# A nanobody against an FkbM family methyltransferase, change by change

The starting design was a nanobody that sat against a helix, a strand and the adjoining loops of an FkbM family methyltransferase, using its CDR2 and CDR3 loops. All structures and outcomes here were computed, and none was measured in an experiment.

Target sequence: MSRARHRGSQVSGCAVTRNDGLRRPLPRTAIERVAVTPLVRRIKLKAAEVVVPRLTRILPRDDLERLGSNYGGWWIPTSLIAEDSVVYAAGVGEDASFDLALIERFGCEVWAMDPTPRSIEYASRITEPRWHFLPFGLWKEDALVHFHPPADSAHVSHSATEVRGSGPGFDAQCHSLATFTEKLGHDHVDLLKMDIEGAEGAVLDWIAAERILPRVLCVEFDAPENPWVLRRRLGRLEAVGYVVRRTEGRNYTLTLG

Starting nanobody: EVQLVESGGGVVQPGGSLRLSCAASGFTLGDYNMYWYRQAAGIERELIAAIFSKIFTWYVDSVKGRFTISRDNSENTMYLQMNSLRAEDTGLYYCARVPKGNENPNIDFIDIWGQGTLVTVSS

Numbering runs sequentially along each chain, without an antibody scheme. In CDR2, Phe52 lay against the target's Pro135 and Trp58 against its Ile120. In CDR3, Pro105 met the target's Ala123 and Phe133, while Phe109 covered its Thr127 and Pro129. The binder's Asn104 and Asn106 hydrogen-bonded to the target backbone at Ile126 and Ser124, respectively.

Each step was made on the best design so far, called the baseline, and compared with it.

## Step 1: N104Y

This CDR3 change was predicted to be damaging. Asn104 had bonded to the backbone of the target's Ile126, and with tyrosine the nanobody could not be placed reliably. A bulky ring probably could not reproduce the small amide's bond.

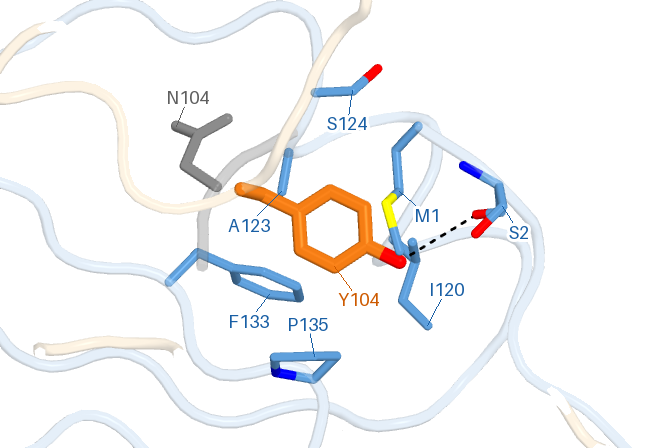
N104Y, with the old side chain gray, the new one orange and target residues, including Ala123, Ser124 and Phe133, blue. Only one of the repeated predictions is pictured each time, with dashes for its possible hydrogen bonds; the description keeps to bonds found in a majority of the models.

## Step 2: N106W

Tryptophan at CDR3 position 106 was also expected to hurt. The asparagine had rested against the target's Ser124 and bonded to its backbone, a close approach that may leave little room for a double ring. The variant's position on the target was uncertain.

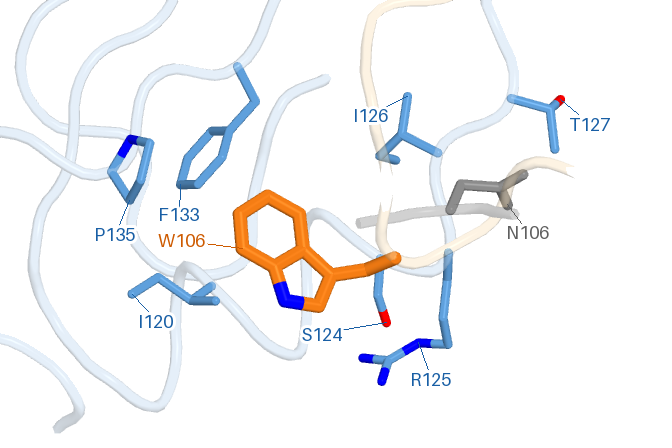
N106W near the target's Ser124, Arg125 and Ile126.

## Step 3: F56Y, G101L, N102S and N106R

Together, one CDR2 change and three in CDR3 were predicted to be damaging, and no dependable complex emerged. Phe56 had lacked a steady partner, while Gly101 and Asn102 only grazed the target around His132. Replacing Asn106, with its bond to the target's Ser124, was a plausible but unisolated cause.

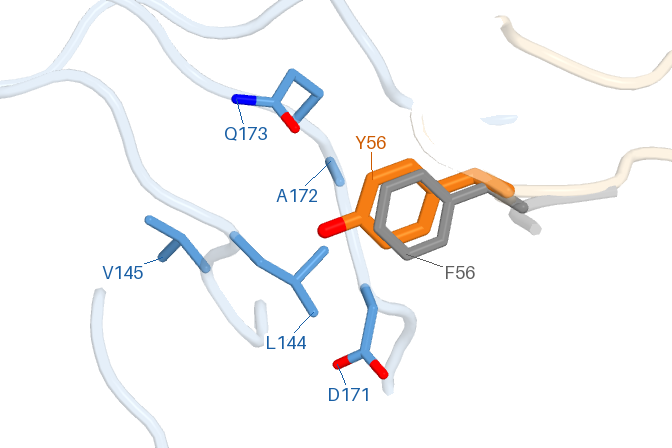
F56Y laid onto the baseline pose, near the target's Asp171, Ala172 and Gln173.

## Step 4: P105L

Leucine at CDR3 position 105 was predicted to be highly advantageous. Proline had touched the target's Ala123 and Phe133; leucine kept Phe133 and reached Ile120 and Ser124 on the helix. The binder's Glu103 also gained contact with the target's Leu134.

The longer hydrophobic side chain probably filled the space between helix and strand better, and removing proline's ring may have let the loop settle. P105L entered the baseline.

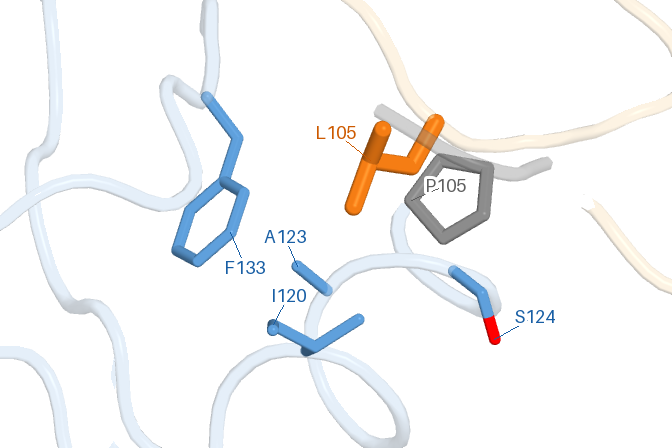
P105L among the target's Ile120, Ala123, Ser124 and Phe133.

## Step 5: F52V, S53M, W58I and N106W

This combination was expected to hurt badly, and it gave no trustworthy placement. The binder's Phe52 and Trp58 had shared the target's Pro135 and Phe136, a patch that smaller side chains might cover poorly. Ser53 had made only glancing contact, but N106W had already fared poorly alone, so the blame could not be assigned.

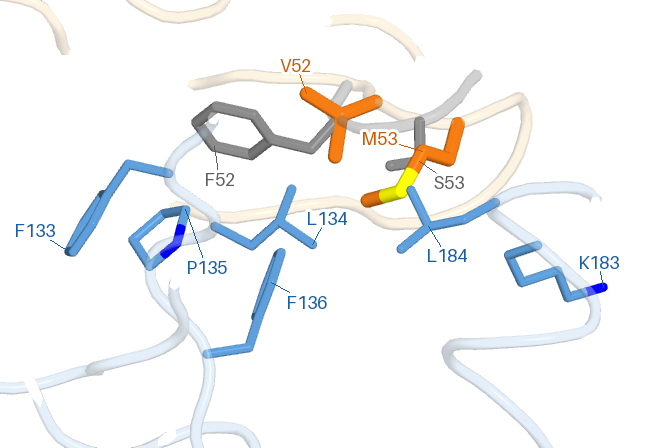
S53M and F52V laid onto the baseline pose, near the target's Leu134, Pro135 and Lys183.

## Step 6: W58V

On its own, this CDR2 change was predicted to be severely damaging. Trp58 had spanned the target's Ile120, Pro135 and Phe136, and without it the binding mode was unresolved. Valine, though hydrophobic, was probably too small to bridge helix and loop.

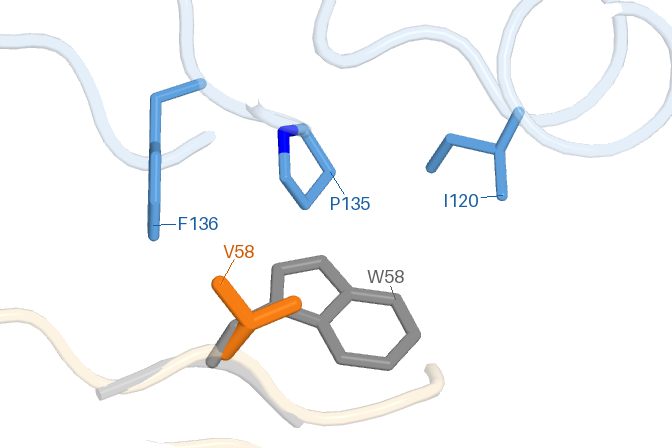
W58V laid onto the baseline pose, beside the target's Ile120, Pro135 and Phe136.

## Step 7: F52W, E103L, N104L and F109W

These changes were expected to hurt greatly, leaving no reliable pose. Leucine removed the amide of Asn104, which had bonded to the backbone of the target's Trp131. The tryptophans may have crowded sites that suited phenylalanine, and E103L altered a residue lying along the target's strand. Their separate effects were unknown.

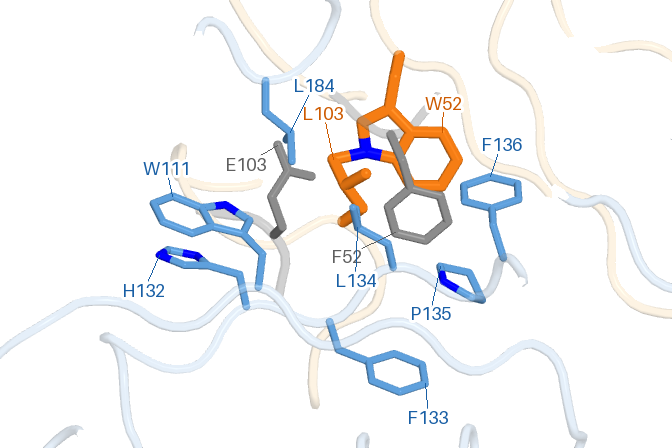
E103L and F52W laid onto the baseline pose, near the target's His132, Leu134 and Pro135.

## Step 8: F52W, F56L, W58V and E103A

Heavy damage was predicted for this set, whose placement was also uncertain. It altered three CDR2 aromatics around the target's Phe136 and trimmed the side chain lying against its His132 and Leu134. W58V, given its result alone, could have sufficed.

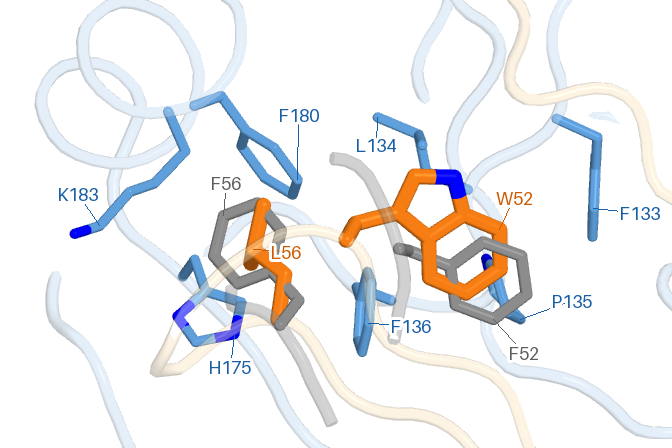
F56L and F52W near the target's Pro135, Phe136 and His175.

## Step 9: S53A, I55Y, N104S and F109E

This group was predicted to be very damaging, and the complex could not be modelled with confidence. F109E put a charge where a ring had covered the target's Thr127 and Pro129, and N104S shortened a hydrogen-bonding side chain. Either might have mattered, as might the two CDR2 changes near the target's Lys183.

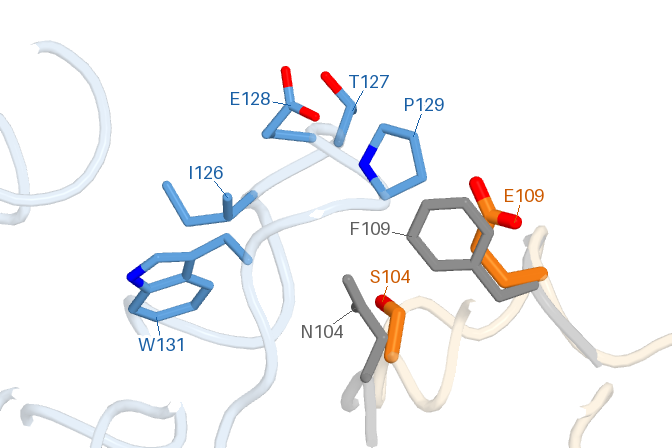
F109E and N104S laid onto the baseline pose, near the target's Thr127, Pro129 and Trp131.

## Step 10: I55R

Arginine at CDR2 position 55 was expected to hurt. Isoleucine had leaned on the target's Lys183; arginine made a backbone hydrogen bond to that lysine but brought a second positive charge close. The binder's Lys54 also came against Lys183, and Glu103 lost its packing with the target's His132. Repulsion plausibly outweighed the new bond.

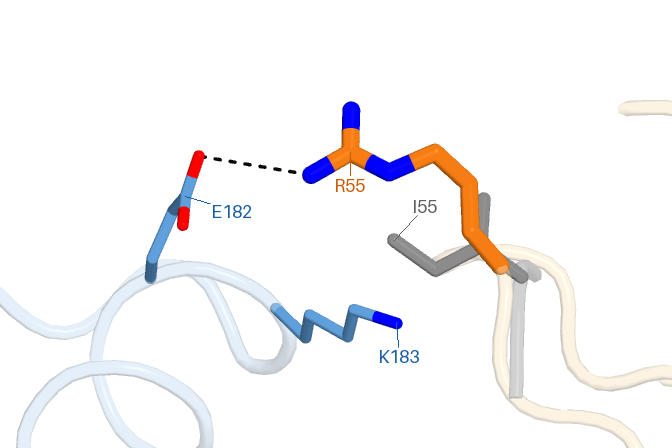
I55R beside the target's Glu182 and Lys183.

## Step 11: F56L, E103F, L105V and F109N

The net effect here was predicted to be damaging. Phe103 reached the target's Leu184, and Ser53 gained a bond to the backbone of its Lys183. However, Leu56 lost the target's Thr179 and Phe180, Val105 traded its Ile120 and Ser124 for Ala123, and Asn109 held no lasting contact. The lost packing probably exceeded the gains.

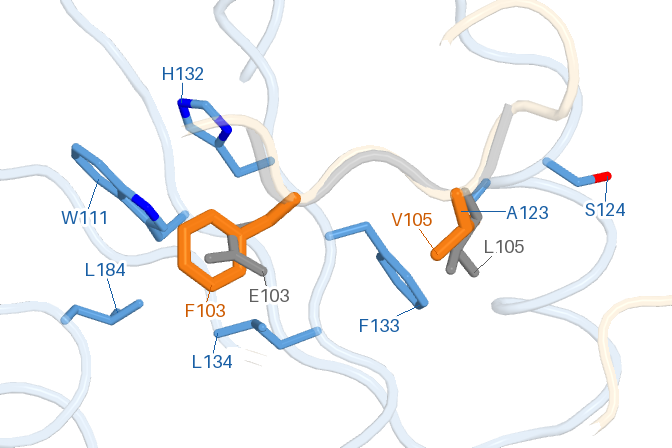
E103F and L105V near the target's Ala123, His132, Phe133 and Leu184.

## Step 12: E103F

Made alone, this CDR3 change was expected to help. Phenylalanine kept glutamate's contacts with the target's His132 and Leu134 and added Leu184. The hydrogen bonds to the target's His132 and Phe133 survived, since they used the binder's backbone. A ring likely suited this leucine-lined surface better than a charge did, and E103F joined P105L in the baseline.

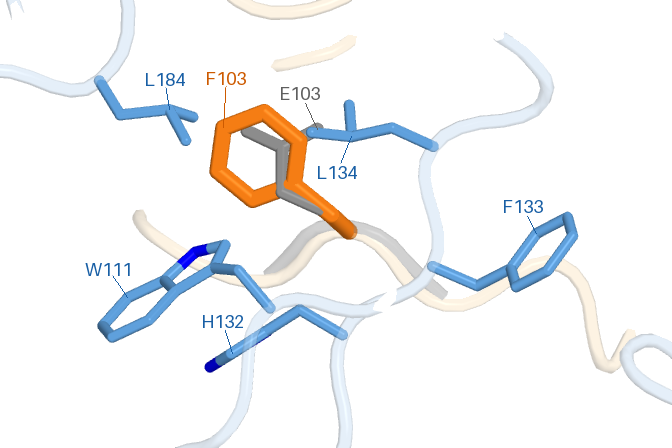
E103F among the target's Trp111, His132, Leu134 and Leu184.

## Step 13: W58M

Methionine in place of Trp58 was predicted to be strongly damaging. It kept the target's Pro135 but lost Ile120 and Phe136, and the binder's Phe52 lost the target's Leu134. A flexible chain apparently could not replace a broad, flat ring.

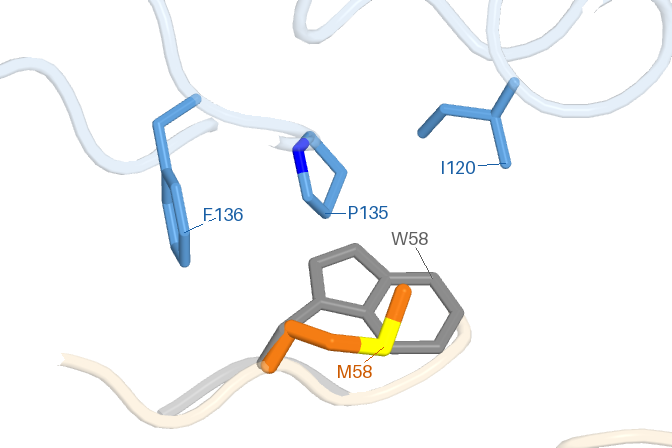
W58M beside the target's Ile120, Pro135 and Phe136.

## Step 14: W58L

Leucine at the same position was likewise expected to hurt severely. It retained only the target's Pro135, and the pose shifted. Phe52 lost the target's Leu134 and Phe136, and Phe56 lost its Thr179, suggesting that tryptophan also helped seat the rest of CDR2.

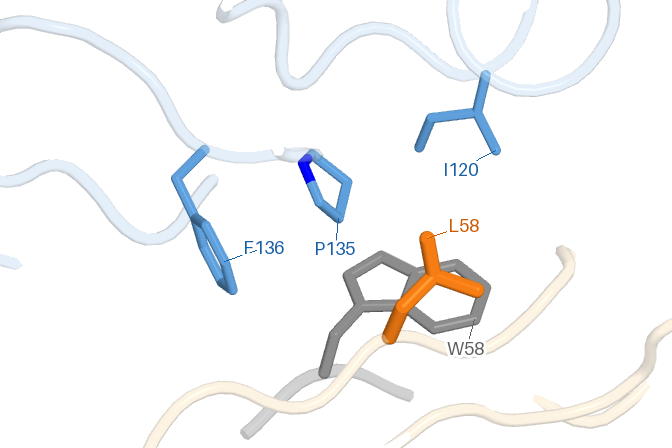
W58L beside the target's Ile120, Pro135 and Phe136.

## Step 15: K54I, I55V, F56L and N102I

These changes were predicted to be advantageous together, and all were carried forward. Lys54 had lacked a steady partner, whereas Ile54 nestled against the target's Lys183 and Leu184 and made a backbone hydrogen bond to Lys183. Val55 only brushed that lysine, Leu56 kept the target's Phe136, His175 and Lys183, and CDR3 position 102 stayed peripheral.

The pose shifted, with Phe52 losing the target's Leu134 and Phe103 its Leu184, while Asn104 exchanged a bond to the target backbone at Glu128 for one at Ile126. K54I offered the most apparent explanation, but it was never tried alone.

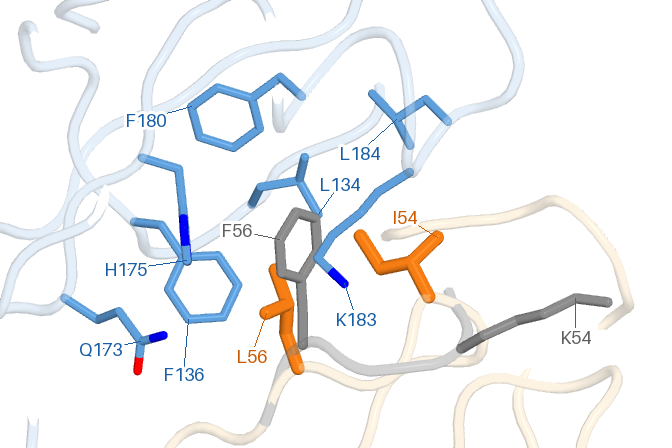
F56L and K54I near the target's Phe136, His175, Lys183 and Leu184.

## The resulting design

The best design carried K54I, I55V, F56L, N102I, E103F and P105L, together predicted to be highly advantageous over the start. Its confidently modelled interface also included a bond from framework Lys64 to the backbone of the target's Asp171, and contact between Phe103 and the target's Trp111.

Final sequence: EVQLVESGGGVVQPGGSLRLSCAASGFTLGDYNMYWYRQAAGIERELIAAIFSIVLTWYVDSVKGRFTISRDNSENTMYLQMNSLRAEDTGLYYCARVPKGIFNLNIDFIDIWGQGTLVTVSS

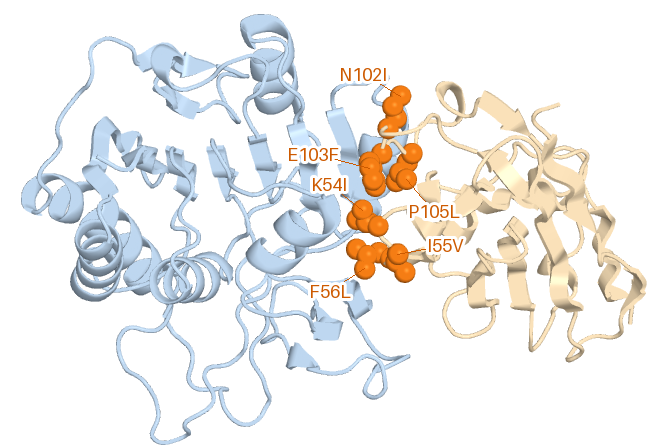
The whole final complex, with the target pale blue, the binder pale orange and side chains that differ from the start as orange spheres.

## What this target wants from a binder

The predictions favored hydrophobic coverage of the target from His132 to Phe136 and of the neighboring helices. The clearest preferences in the binder were tryptophan at 58, leucine over proline at 105 and phenylalanine over glutamate at 103. Phe52, Ile54 and Phe109 also carried contacts, though their value was tested only in combinations.

Beside that patch, the predictions favored keeping Asn104 and Asn106, whose small amides bonded to the target's backbone. They argued against bulky aromatics at those two positions, smaller aliphatic side chains at 58, and a positive charge at 55 next to the target's Lys183.